# Side-chain swaps in a nanobody against a Trichinella pseudospiralis cystatin domain-containing protein

The target was a cystatin domain-containing protein from Trichinella pseudospiralis.

Target sequence: MKLMYCILVVLLLAFNEAQEEEDSAPQIGMTGGTLRYDVSDQVVQEKVRKGVFEWDKRRNDGKYHLLQYAVEGSRSGILSSFKILLADAVCSVRTDVFNRYEDVYSHCTRRGSPRECVLEFRYLDERNSEVEC

Starting nanobody, numbered sequentially along the chain: QVQLVETGGGLVQAGGSLRLSCAASGSTSSIKVMGWFRQAPGKEREFVATIYLEFGVTYYADSVKGRFTISRDNGKNMVYLQMHSLKPEDTAIYYCAASLGFRLRTVEEASYWGQGTQVTVSS

Here is the predicted structure of the unmutated complex.
Amino acid sequence: MKLMYCILVVLLLAFNEAQEEEDSAPQIGMTGGTLRYDVSDQVVQEKVRKGVFEWDKRRNDGKYHLLQYAVEGSRSGILSSFKILLADAVCSVRTDVFNRYEDVYSHCTRRGSPRECVLEFRYLDERNSEVEC
Amino acid sequence: QVQLVETGGGLVQAGGSLRLSCAASGSTSSIKVMGWFRQAPGKEREFVATIYLEFGVTYYADSVKGRFTISRDNGKNMVYLQMHSLKPEDTAIYYCAASLGFRLRTVEEASYWGQGTQVTVSS
């Protein structure tokens, strides 16, 4: 049932909620459970950059990061996942309070070499992102 | 249910190489991350290496960077730990671990464990 409230339906239901069971693949097009993002799309790039920024802000005692390159991305159920290259920014989340992700790119320079990371966020909601480097 | 089975442990001289394998079986489609931890006698189990299966992104403990390589097969049901330049300090029981979450760096983040395989590095 694709309920309004449990409208994980955009999410093709079975994947994250039923992680222990065999997912009866949804019948829509790319229903092997995975859709590929066009990482060159400006909207996708903005979502990725925002997701990184929101993760930075929640850590409070870390540094901002700068997206150098989004390598690939996919969506499966309610989760969007990206392979990305991140570099440290010289700015600190603790002392440099920014309200928009663009401020990091405008005011902070890169420090050090980028590294491969994974970014995940739910339901196209970058505010709930997680990053693993 | 997921079962993890390690193979490839053994005795090797310092400076030598060894390759560990971990086979995952059962309901493996929900596993996102697999990796290796180790436990030396009298010490706590510690992180060694992990790989995010979909993208092949790898992470290593500082103590093994440049010496160990984690990899996976195309089916994502097999994970390998290639160990080079082994030192006596690498002597431990090596455990395969798997996680249903996207992160696996601590013992608490593991969802499943293997029974372990002994690696002994003699000097």

All structures and binding outcomes below were predicted by computation, and none was measured.

1. L53K/G56D — predicted call: far worse than the starting design, which remained the baseline. Neither Leu53 nor Gly56, both in the binder's CDR2, had a steady target contact, and the variant could not be placed reliably, so the contacts did not explain the loss. The new charges, or the loss of a flexible glycine, may have disturbed the loop.

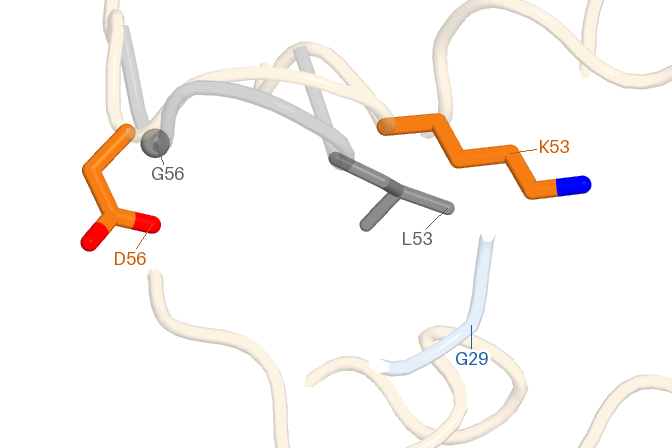
L53K/G56D near target Gly29, with old side chains in gray, new ones in orange and target residues in blue. These views use one predicted model apiece and draw its polar contacts as dashes; the text goes by what most predictions agree on, which may be fewer bonds.

2. Incorporating Y52F/F55V was predicted to reduce affinity sharply. In the baseline's CDR2, Tyr52 lay against target Val118 and hydrogen-bonded to Glu120, while Phe55 rested on target strand residues Glu72, Ser81, Phe82, Lys83 and Val118. The swaps removed a hydroxyl and an aromatic ring, leaving no dependable binding arrangement. Either loss could have been responsible, and neither swap was kept.

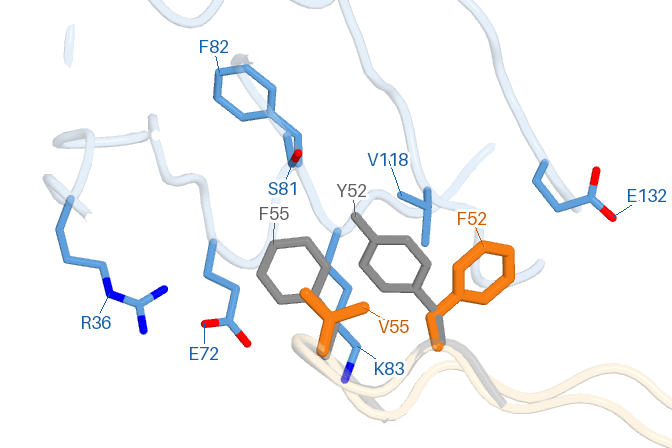
Y52F/F55V overlaid on the baseline pose, with target Glu72, Ser81, Phe82, Lys83 and Val118.

3. For the F55L/R105Q variant, the modelled interface bound far worse, and the baseline stood. Leucine replaced the ring of Phe55, and glutamine removed the charge of CDR3 Arg105, which had formed a salt bridge with target Glu132 and a hydrogen bond to the Cys133 backbone. No convincing complex emerged, and the two effects could not be separated.

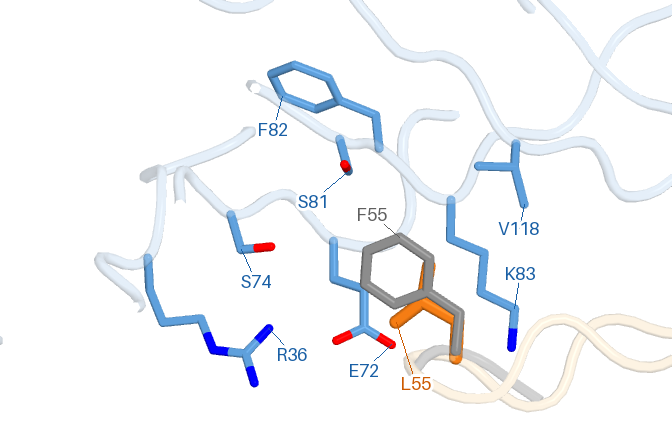
F55L overlaid on the baseline pose, with target Glu72, Ser81, Phe82, Lys83 and Val118.

4. Given V57W/R103K, the model expected greatly diminished binding, and the pair was dropped. CDR2 Val57 had sat against target Lys83, Glu116 and Val118, and CDR3 Arg103 had formed a salt bridge with target Glu132. The variant's placement was uncertain. Tryptophan may have been too bulky for the valine site, although lysine's shorter reach could also have mattered.

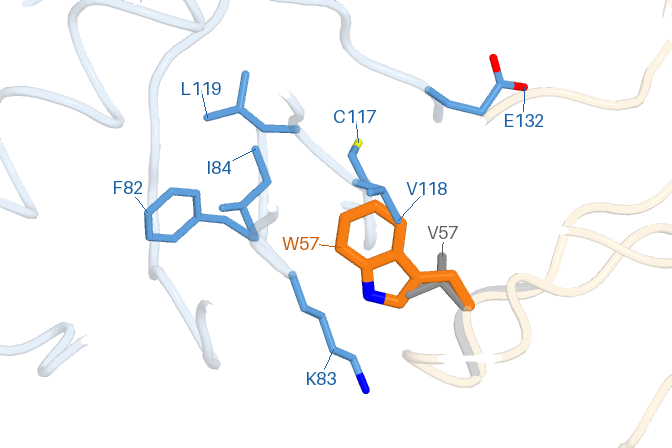
V57W overlaid on the baseline pose, with target Phe82, Lys83, Cys117 and Val118.

5. Once the binder acquired F102I/R105K, the complex was predicted to be more stable, and this variant became the baseline. In CDR3, Ile102 kept phenylalanine's contacts with target Glu120, Glu130, Val131 and Glu132 and added Val118, while Lys105 reproduced arginine's bonds. The binder also shifted: its Lys32 settled against target Glu120, its Tyr52 gained a hydrogen bond to Ser81, and its Phe55 lost the Val118 contact and a backbone hydrogen bond with Lys83. The branched isoleucine may have fitted the valines better, but neither swap was tested alone.

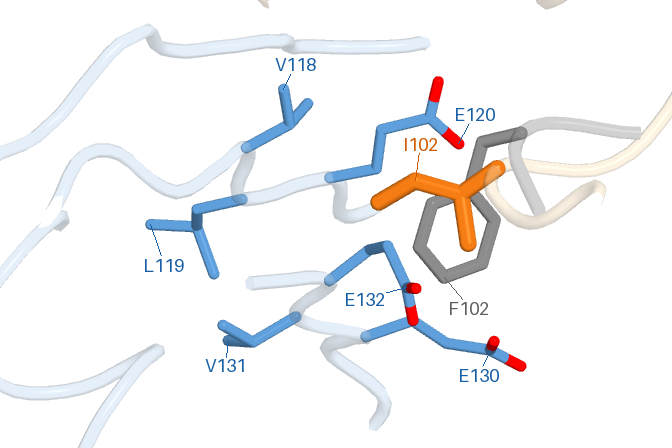
F102I with target Val118, Glu120, Glu130, Val131 and Glu132.

6. Y52N — predicted call: far better, and the swap was carried forward. Binder Asn52 still touched target Val118 but gave up tyrosine's hydrogen bonds to Ser81 and Glu120. Binder Phe55 regained its Val118 contact, and binder Lys32 no longer pressed against Glu120. Because the gain came despite lost hydrogen bonds, a plausible inference was that the smaller side chain relieved crowding and let CDR2 seat better.

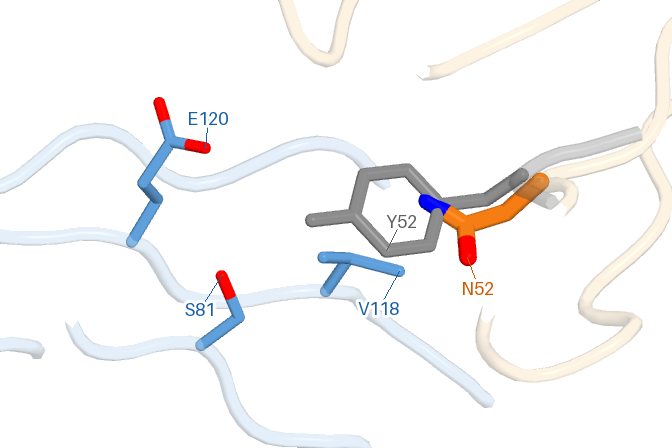
Y52N with target Ser81, Val118 and Glu120.

7. Incorporating T28V/L104S was predicted to boost affinity, and both swaps entered the baseline. Neither original residue had engaged the target consistently. Val28 in CDR1 now offered a nonpolar surface to target loop residues Gln27 and Ile28, and Ser104 in CDR3 made backbone and side-chain hydrogen bonds with target Glu132. Binder Glu54 gained a salt bridge to target Arg36. Against this, binder Arg103 and Lys105 lost their salt bridges to Glu132, Arg103 lost a hydrogen bond to the target's Val131 backbone, and binder Glu109 approached the like-charged Glu132. The net gain could not be assigned to one swap.

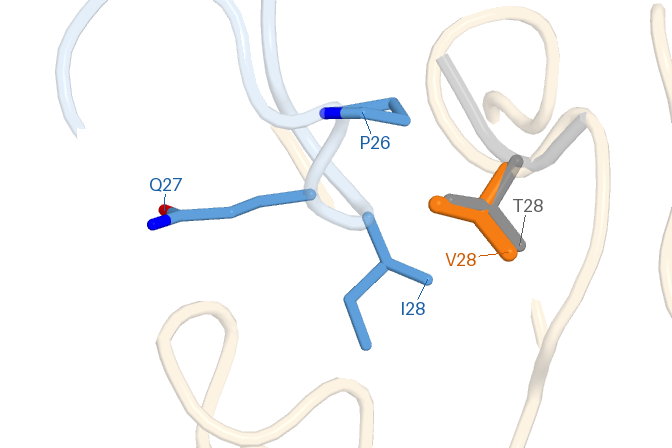
T28V with target Pro26, Gln27 and Ile28, the previous binder overlaid on the new pose.

8. For the N52F/S104K variant, the computed interface bound far worse, with no well-defined arrangement, and the baseline was retained. Phenylalanine returned a large ring to the place where Asn52 met target Val118, and lysine removed the serine hydroxyl that had bonded to target Glu132. The result was consistent with crowding at binder position 52 but did not isolate it.

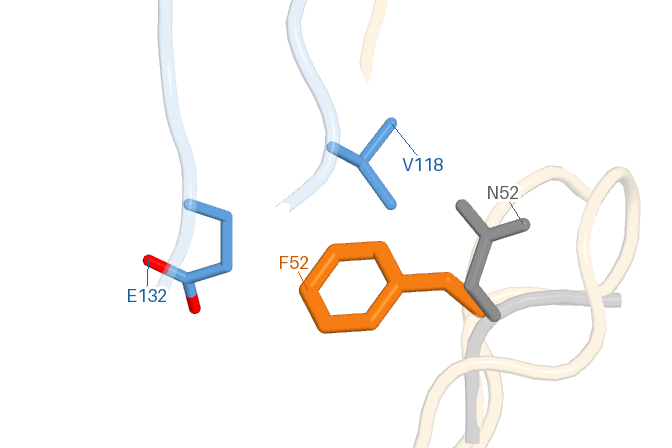
N52F overlaid on the baseline pose, with target Val118 and Glu132.

9. Given L53K/F55Y, the model expected severely diminished binding, and neither swap was kept. Binder Leu53 by now lay against target Ile28 and Gly29, so lysine brought a charge to a nonpolar contact, while tyrosine added a hydroxyl to the closely surrounded ring of binder Phe55. Either change might explain why the variant could not be positioned with confidence.

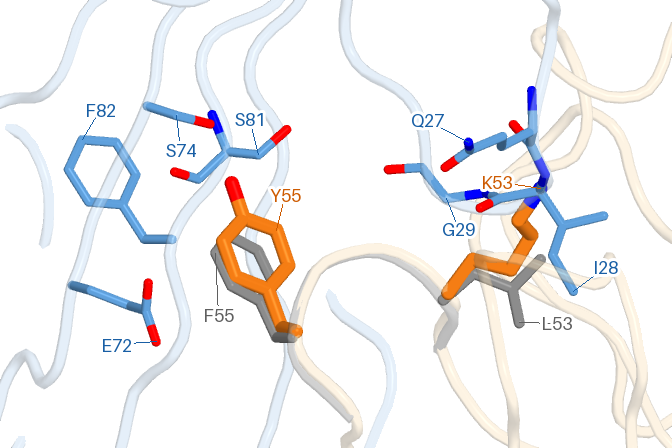
L53K/F55Y overlaid on the baseline pose, with target Ile28, Gly29, Glu72, Ser81 and Phe82.

10. With Y59A/I102S in the binder, the complex was predicted to be far less stable, and the variant was discarded. CDR2 Tyr59 had covered target Glu132 and Cys133 and hydrogen-bonded to the Glu132 backbone, while Ile102 had spanned target Val118, Val131 and the neighbouring glutamates. Shortening both side chains probably removed too much buried surface, and no reliable complex was obtained.

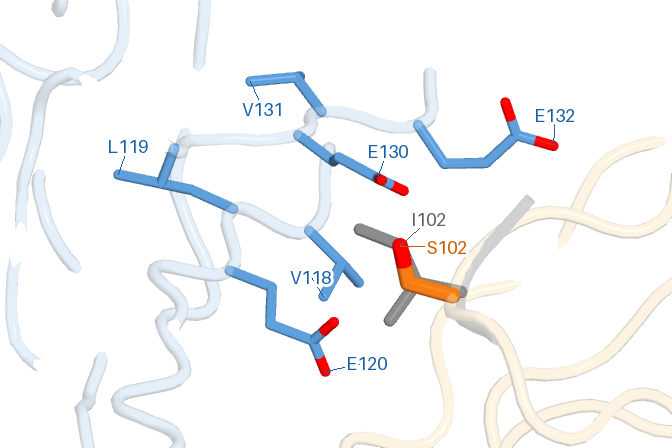
I102S overlaid on the baseline pose, with target Val118, Glu120, Glu130, Val131 and Glu132.

11. F55W — predicted call: about the same, so Phe55 stayed in the baseline. Tryptophan kept all of phenylalanine's partners, reached target Gly73 and Ser74, and added a hydrogen bond to Ser81 and a backbone one with Lys83. Elsewhere, binder Lys32 again leaned on target Glu120, but binder Glu54 lost its salt bridge to Arg36. The site accepted a larger ring, with gains and losses perhaps cancelling.

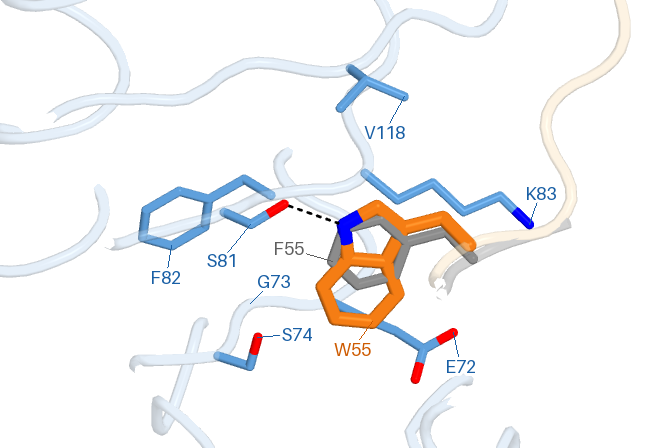
F55W with target Glu72, Gly73, Ser74, Ser81, Phe82, Lys83 and Val118.

12. Incorporating F55Y alone was predicted to reduce affinity drastically, and it was rejected. Phe55 had nestled against target Glu72, Ser81, Phe82, Lys83 and Val118, whereas the tyrosine variant found no credible placement. Since tryptophan was tolerated, overall size was an unlikely cause, and the hydroxyl at the ring's tip may instead have lacked room or a partner. This swap could by itself have accounted for variant 9.

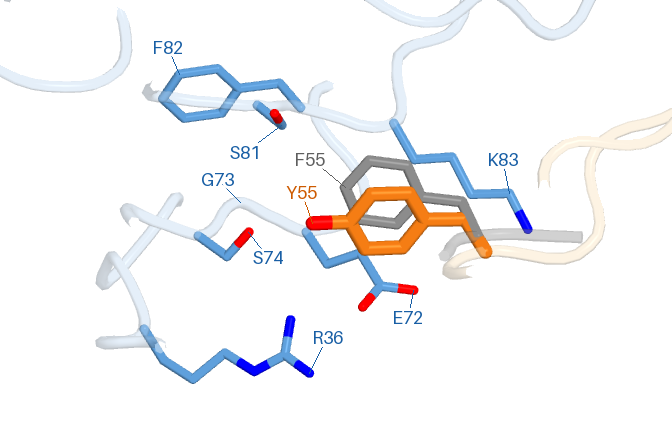
F55Y overlaid on the baseline pose, with target Glu72, Ser74, Ser81, Phe82 and Lys83.

13. For the F55L variant, the modelled interface bound worse, and the baseline was unchanged. Binder Leu55 touched the same target residues as phenylalanine and even added a backbone hydrogen bond with Lys83, so the contacts did not account for the decline. A flat aromatic ring may cover these strands more closely than a smaller, branched side chain.

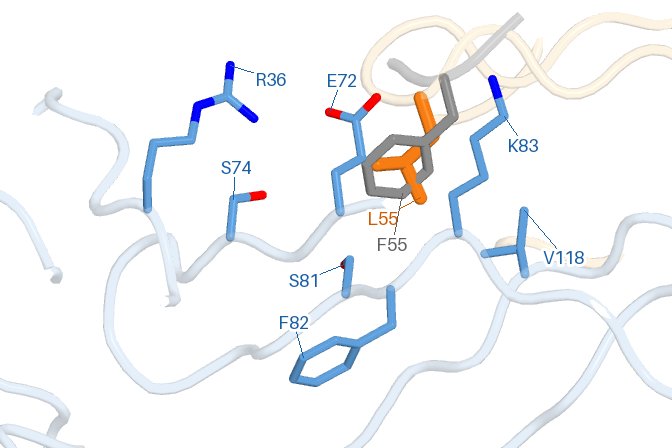
F55L with target Glu72, Ser81, Phe82, Lys83 and Val118.

14. Given K105E, the model expected much weaker binding, and lysine was retained. Binder Lys105 had lain along target Glu132 and hydrogen-bonded to the Cys133 backbone, whereas the variant had no trustworthy binding geometry. Repulsion was the likely cause, because the swap put a negative charge beside the target's acidic C-terminal stretch, where binder Glu109 was already close.

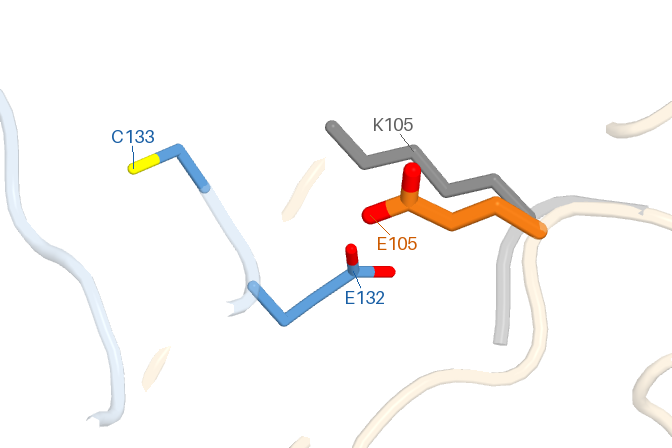
K105E overlaid on the baseline pose, with target Glu132 and Cys133.

15. When the binder acquired L53I/R103Y, the complex was predicted to be far less stable, and the pair was not adopted. Isoleucine moved the branch point of the side chain facing target Ile28 and Gly29. Tyrosine removed the charge of Arg103, which had paired with target Glu130 and rested on Glu132. The lost salt bridge was a plausible cause, but the variant's placement was unresolved and neither swap was isolated.

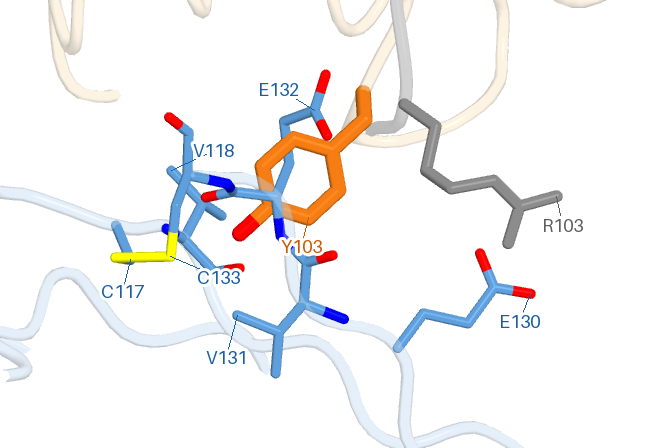
R103Y overlaid on the baseline pose, with target Glu130, Val131, Glu132 and Cys133.

The best design overall was variant 7, carrying T28V/Y52N/F102I/L104S/R105K. It was predicted to bind far better than the starting nanobody, through a confidently modelled interface.

Final sequence: QVQLVETGGGLVQAGGSLRLSCAASGSVSSIKVMGWFRQAPGKEREFVATINLEFGVTYYADSVKGRFTISRDNGKNMVYLQMHSLKPEDTAIYYCAASLGIRSKTVEEASYWGQGTQVTVSS

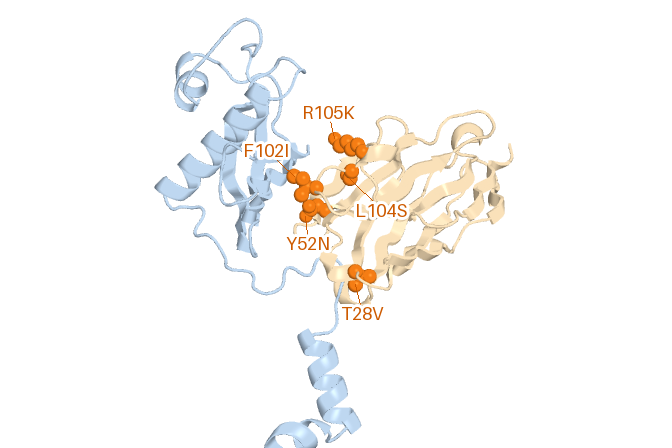
The final complex, with the target in pale blue, the binder in pale orange and side chains that differ from the start as orange spheres.

The predictions favored a binder that covered the target's strands around Val118 with Phe55, Val57 and Ile102. Binder position 55 did best with an aromatic ring lacking a hydroxyl: tryptophan matched phenylalanine, leucine was worse and tyrosine far worse. At position 52, the small asparagine was strongly preferred to tyrosine despite making fewer hydrogen bonds.

The target's acidic Glu120, Glu130 and Glu132 were met by positive or hydrogen-bonding binder residues, namely Lys32, Tyr59, Arg103, Ser104 and Lys105. Nonpolar Val28 and Leu53, with framework Asn74 and Asn77, held the target loop around Ile28, and binder Glu54 paired with target Arg36. Most of these roles rested on modelled contacts or paired swaps.

The predictions argued most directly against tyrosine at 52 or 55 and glutamate at 105. Less certainly, because the swaps came in pairs, they disfavored charges at 53 and 56, bulk at 57, small side chains at 59 and 102, and loss of the arginine at 103.